Nanobody variants against a DUF3379 domain-containing protein

A tyrosine in one of the target's loops stands out at this site, because side chains from both CDR1 and CDR3 of the starting nanobody gather around it. The target is a DUF3379 domain-containing protein from Lachnospiraceae, and the chain shown may be only one domain of it.

Target sequence: MEETYVITTDGIMKKDEASGSVVREISTKEELEDLIERIPYIQTLQAPNSKFRKERYQMALDECDDIEWVKIIKSVYLRMKEKRYDEFEVEYADRAKAFLYKEIAIRFEIPFGEVEEFLNKTIQKGLKEF

Starting nanobody: QVQLVETGGGLVQAGGSLRLSCVASGGTLIINIMGWFRQAPGKERDFVAGINIDEGDTYYQDSVKGRFTISRDNAKNTVYLQMNSLKPEDTAVYYCKALVSYDRNAKSIRPVWGRGTLVTVSS

Residues are numbered sequentially along each chain, not by an antibody scheme. Every structure and every effect on binding described here is computed, not measured.

The tyrosine is the target's Y41, which follows P40 and leads into a loop carrying Q43 and T44. The site also includes a helix presenting K71, K74, Y77 and K81, and the end of the chain, with L127, K128 and F130. Each variant makes one swap in the nanobody and is compared with the incumbent, the best design so far.

1. I30V, in CDR1, underperforms the starting design in silico. The original isoleucine only grazes the target's Q43, and valine is the same kind of branched side chain, one carbon shorter. The variant cannot be placed on the target with confidence, so there are no new contacts to inspect. So marginal an original contact does little to explain the loss. I30 stays.

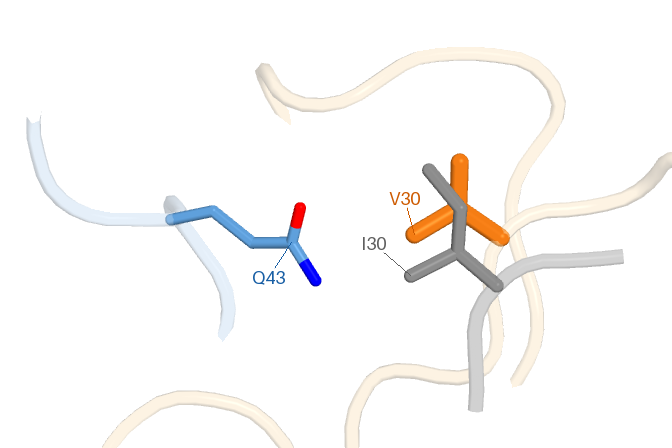
I30V beside the target's Q43, with the old side chain in gray, the new one in orange and target residues in blue. Here and below, any dashes link polar atoms that lie close in one sampled model; only those that persist from model to model count as bonds in the text.

2. With N52A, in CDR2, computed binding goes down. The asparagine donates a hydrogen bond to the backbone of the target's P40, which alanine's methyl group cannot do. No reliable model of this complex emerges, but a reasonable inference is that alanine gives up the bond and is too small to offer anything in exchange. The starting design remains the incumbent.

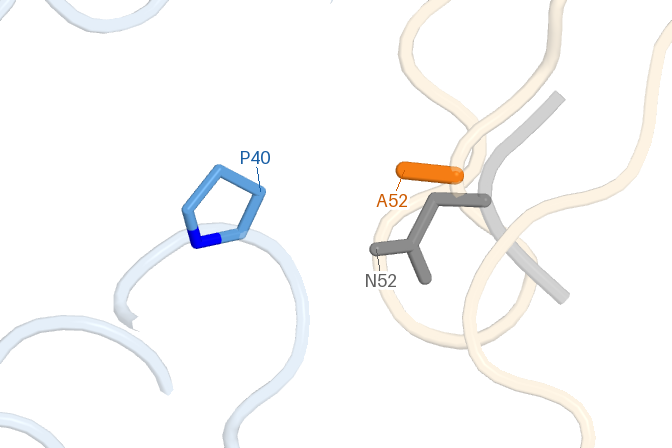
N52A, shown with the target's P40.

3. K97R, at the base of CDR3, is disfavored by the calculation. The lysine packs against the target's F130 and hydrogen-bonds to its backbone. Arginine keeps the positive charge but ends in a broad, flat group with different bonding geometry, which may fit this spot less well. That remains a guess, since the variant's placement is uncertain. K97 is kept.

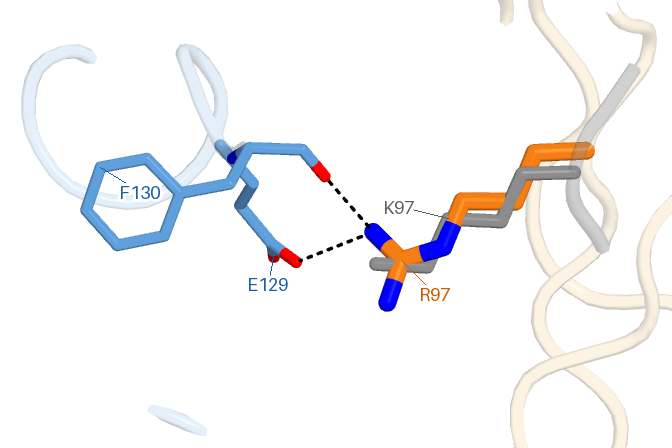
K97R, shown with the target's E129 and F130.

4. G35L, at the end of CDR1, sends computed binding sharply down. The glycine lies just within reach of the target's F130, whose ring rests among the nanobody's I33, F37, F47 and L99. The calculation finds no trustworthy arrangement for the leucine variant. Glycine's lack of a side chain may be what leaves room for the ring, or leucine may disturb the nanobody's own fold. The swap is dropped.

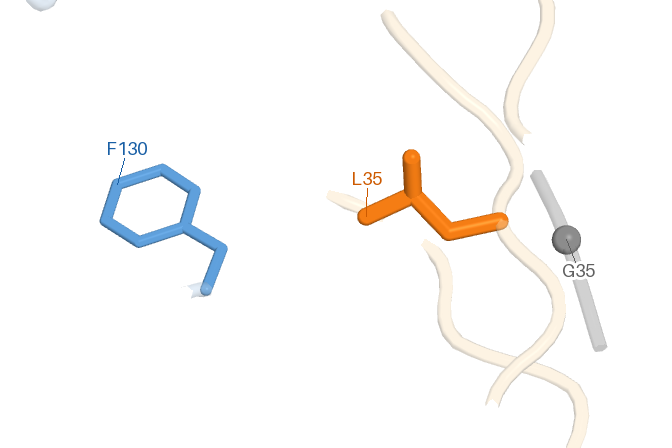
G35L, shown with the target's F130.

5. N32L, in CDR1, outperforms the incumbent in silico by a wide margin. The asparagine packs against the target's Y41 and hydrogen-bonds to its backbone, whereas leucine keeps only the packing. Elsewhere, the nanobody's D54 gains contact with the target's T44 and its A106 with the target's R38, while its R104 loses a hydrogen bond to Q43. The likely lesson is that a nonpolar surface against the tyrosine is worth more here than the polar bond, partly because an amide must shed bound water to enter an interface. N32L is carried forward.

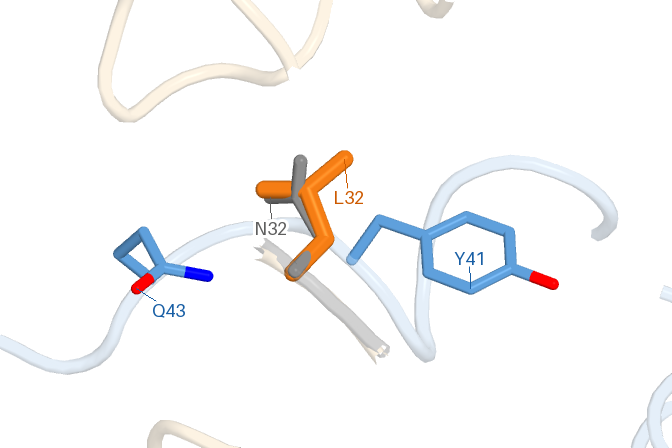
N32L, shown with the target's Y41 and Q43.

6. Computed binding goes up with D54E, in CDR2. Aspartate and glutamate make the same contacts, packing against the target's Q43 and T44 and hydrogen-bonding to both the backbone and the side chain of T44. The visible gain is elsewhere, as the nanobody's R104 now rests against the target's Q46. The extra methylene may let the carboxylate reach its partners more comfortably, though the contacts alone do not establish that. The incumbent becomes N32L+D54E.

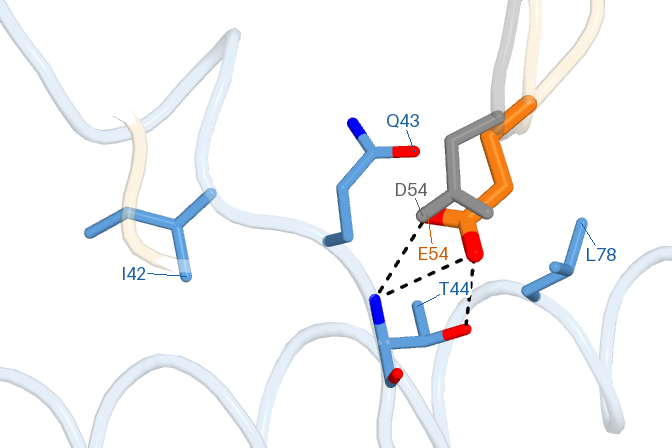
D54E, shown with the target's I42, Q43, T44 and L78.

7. The calculation disfavors Y59E, in CDR2. The tyrosine lies against the target's L127, and glutamate touches both L127 and K128, though without forming a salt bridge to the lysine. The nanobody's I33 also reaches L127, but its D57 loses a hydrogen bond to the target's Y77 and its A106 no longer packs against R38. An aromatic ring is probably a better cover for a leucine than a charged group is. Y59 stays.

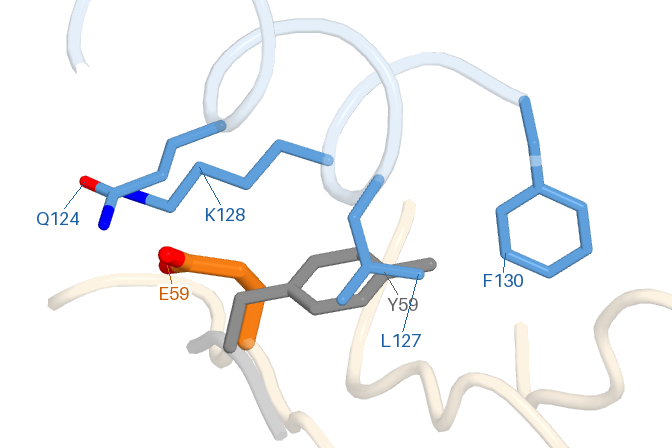
Y59E, shown with the target's Q124, L127, K128 and F130.

8. M34W, in CDR1, underperforms in silico. Both methionine and tryptophan make only glancing contact with the target's F130, so the larger ring adds no useful surface. Meanwhile the nanobody's I30, which packs against the target's Q43 in the incumbent, loses that contact, and its D57 loses the hydrogen bond to Y77. This position usually points into a nanobody's core, so the added bulk may shift the binding loops from within. The incumbent is unchanged.

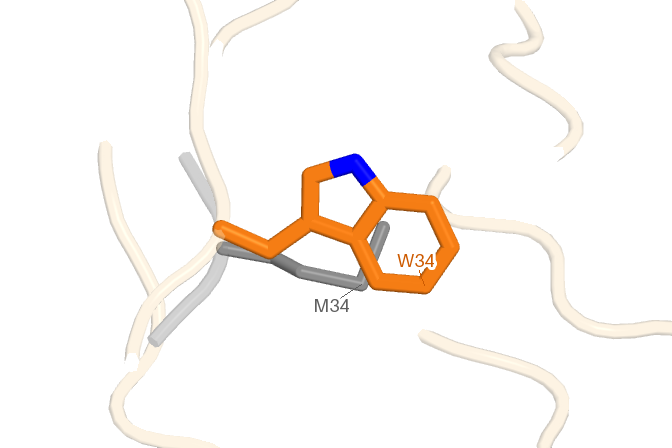
M34W, with no target residue close enough to be drawn.

9. N52L, in CDR2, is favored by the calculation. The asparagine's hydrogen bond to the backbone of the target's P40 disappears, and leucine instead packs against P40, Y41 and L127. The nanobody's R104 gives up its contact with the target's Q46. Alanine removed the same hydrogen bond and fared worse, which suggests that the bond is expendable when its replacement is large enough to fill this hydrophobic patch. The incumbent is now N32L+D54E+N52L.

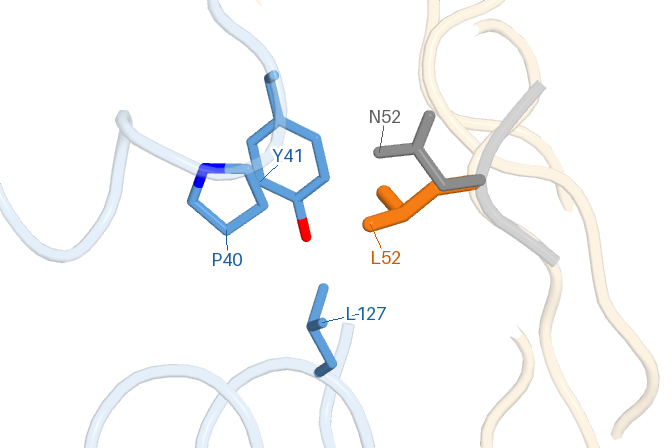
N52L, shown with the target's P40, Y41 and L127.

10. I30L, in CDR1, leaves computed binding about where it was. Isoleucine packs against the target's Q43, while leucine only brushes it, and the nanobody's R104 regains contact with the target's Q46. These small changes may offset each other. Taken with the earlier valine result, this hints that size matters more than branching at position 30, although the two swaps were made in different backgrounds. The incumbent keeps I30.

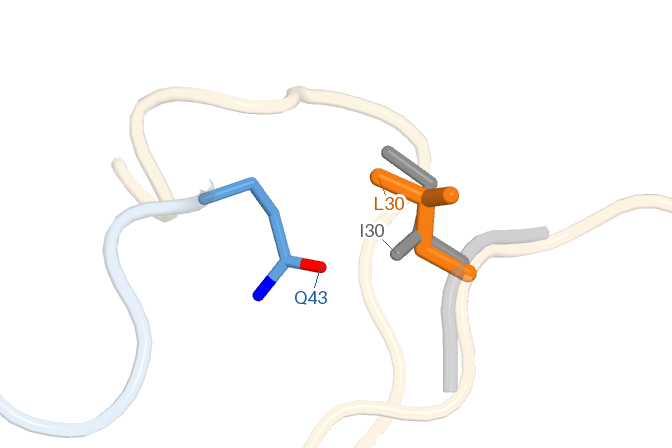
I30L, shown with the target's Q43.

11. E54Q, in CDR2, performs on a par with the incumbent in silico. Glutamine preserves glutamate's packing against the target's Q43 and T44 and its hydrogen bonds to T44, and adds a bond to the backbone of I42. The nanobody's E55 also comes to rest against the target's Y77. Since the neutral amide does about as well as the acid, and the shorter aspartate does less well, reach and hydrogen bonding seem to count for more here than charge. E54 is retained.

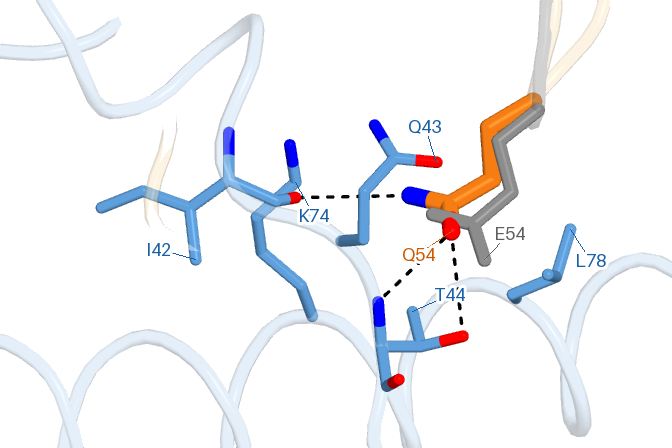
E54Q, shown with the target's I42, Q43, T44, K74 and L78.

12. Computed binding goes down steeply with L52R, in CDR2. Of leucine's contacts with the target's P40, Y41 and L127, arginine keeps only P40, and it brings its positive charge close to the target's K74. Lost hydrophobic packing and repulsion between like charges probably both contribute. Among the residues tried here, only leucine is both nonpolar and large enough to span the patch, and it stays.

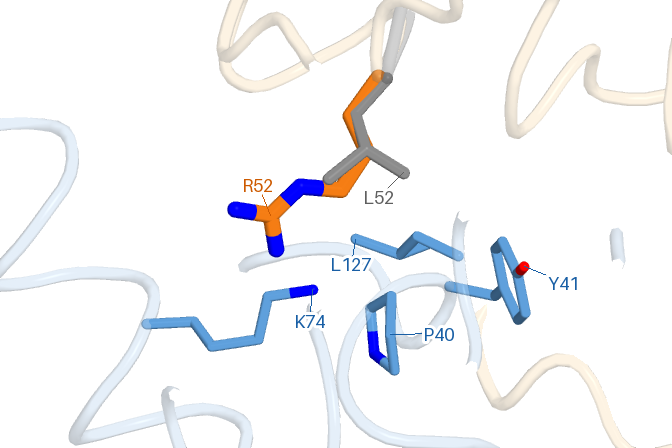
L52R, shown with the target's P40, Y41, K74 and L127.

13. A106E, in CDR3, is strongly disfavored by the calculation. Alanine fits against the target's R38 and Y41, and its backbone hydrogen-bonds to R38. Glutamate forms no salt bridge with that arginine and instead leaves it, packing against Y41 and I42 and bonding to the backbone of Q43. The nanobody's R104 loses its backbone pairing with Q43, its N105 comes off the target's I67, and its I30 comes off Q43. The longer, charged side chain appears to displace a closely fitted stretch of CDR3. A106 is kept.

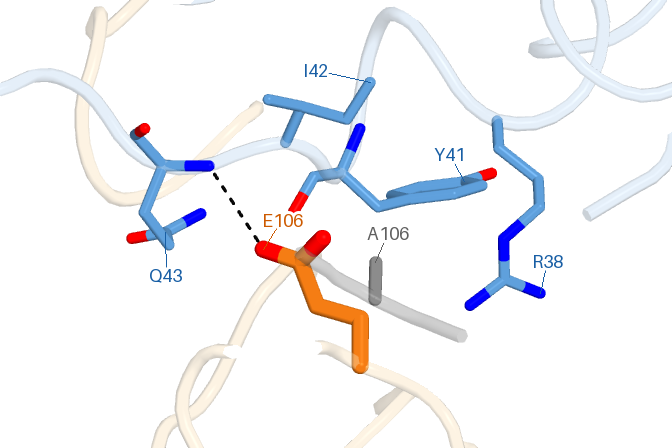
A106E, shown with the target's R38, Y41, I42 and Q43.

14. E55K, in CDR2, underperforms the incumbent in silico. Glutamate forms a salt bridge with the target's K74, and its backbone accepts a hydrogen bond from K81. Lysine loses both and merely packs against Y77, while the nanobody's D57 loses its hydrogen bond to that tyrosine. This face of the target's helix is positively charged, so reversing the charge opposite it plausibly accounts for the decline. E55 stays.

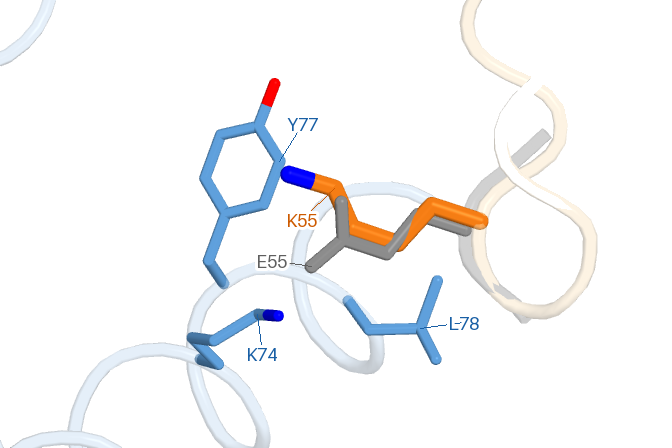
E55K, shown with the target's K74, Y77 and L78.

15. N105Q, in CDR3, makes no clear difference to computed binding. Asparagine packs against the target's I67 and hydrogen-bonds to K71. Glutamine packs against both but loses that bond, and its backbone gains one to the target's R38. The exchange appears roughly even, and the incumbent keeps N105.

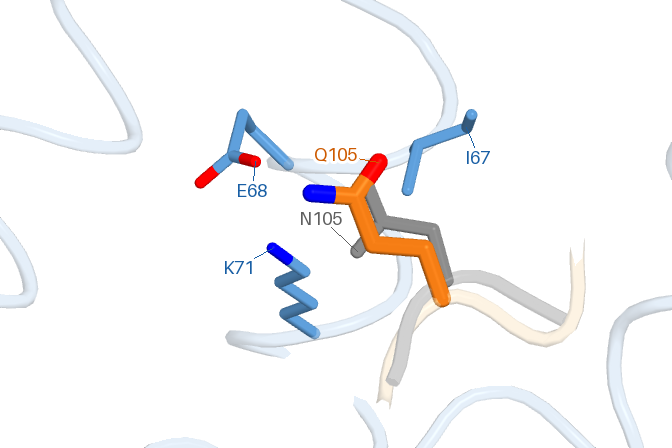
N105Q, shown with the target's I67, E68 and K71.

The best design overall is N32L+D54E+N52L. Its interface is modelled with confidence, and its predicted binding is far better than that of the starting nanobody.

Final sequence: QVQLVETGGGLVQAGGSLRLSCVASGGTLIILIMGWFRQAPGKERDFVAGILIEEGDTYYQDSVKGRFTISRDNAKNTVYLQMNSLKPEDTAVYYCKALVSYDRNAKSIRPVWGRGTLVTVSS

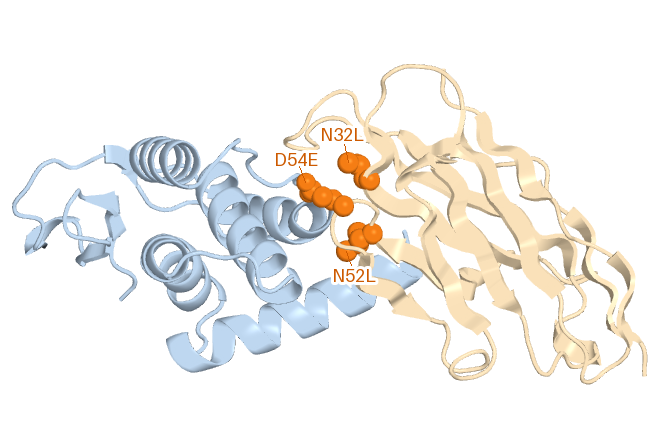
The whole final complex, with the target in pale blue, the nanobody in pale orange and the side chains that differ from the start as orange spheres.

For this target, the predictions favor hydrophobic cover around Y41. Leucines at nanobody positions 32 and 52 supply it, even at the cost of hydrogen bonds to the target's backbone, alongside I33, L99, a small A106 and I109. At the end of the target chain, they favor keeping Y59 against L127, and K97 and G35 beside F130. The nanobody's F37 and F47 also cradle that ring, though neither was varied.

Around this hydrophobic center, the predictions favor matched polar groups: glutamate or glutamine at position 54 for the target's T44, and an acid at 55 for K74. The modelled salt bridges from the nanobody's D57 to K81 and D62 to K128 follow the same pattern but are untested. Position 30 accepts isoleucine or leucine, and 105 asparagine or glutamine. The calculations argue against positive charge at 52 or 55, glutamate at 59 or 106, arginine at 97, added bulk at 34 or 35, and smaller side chains at 30 or 52.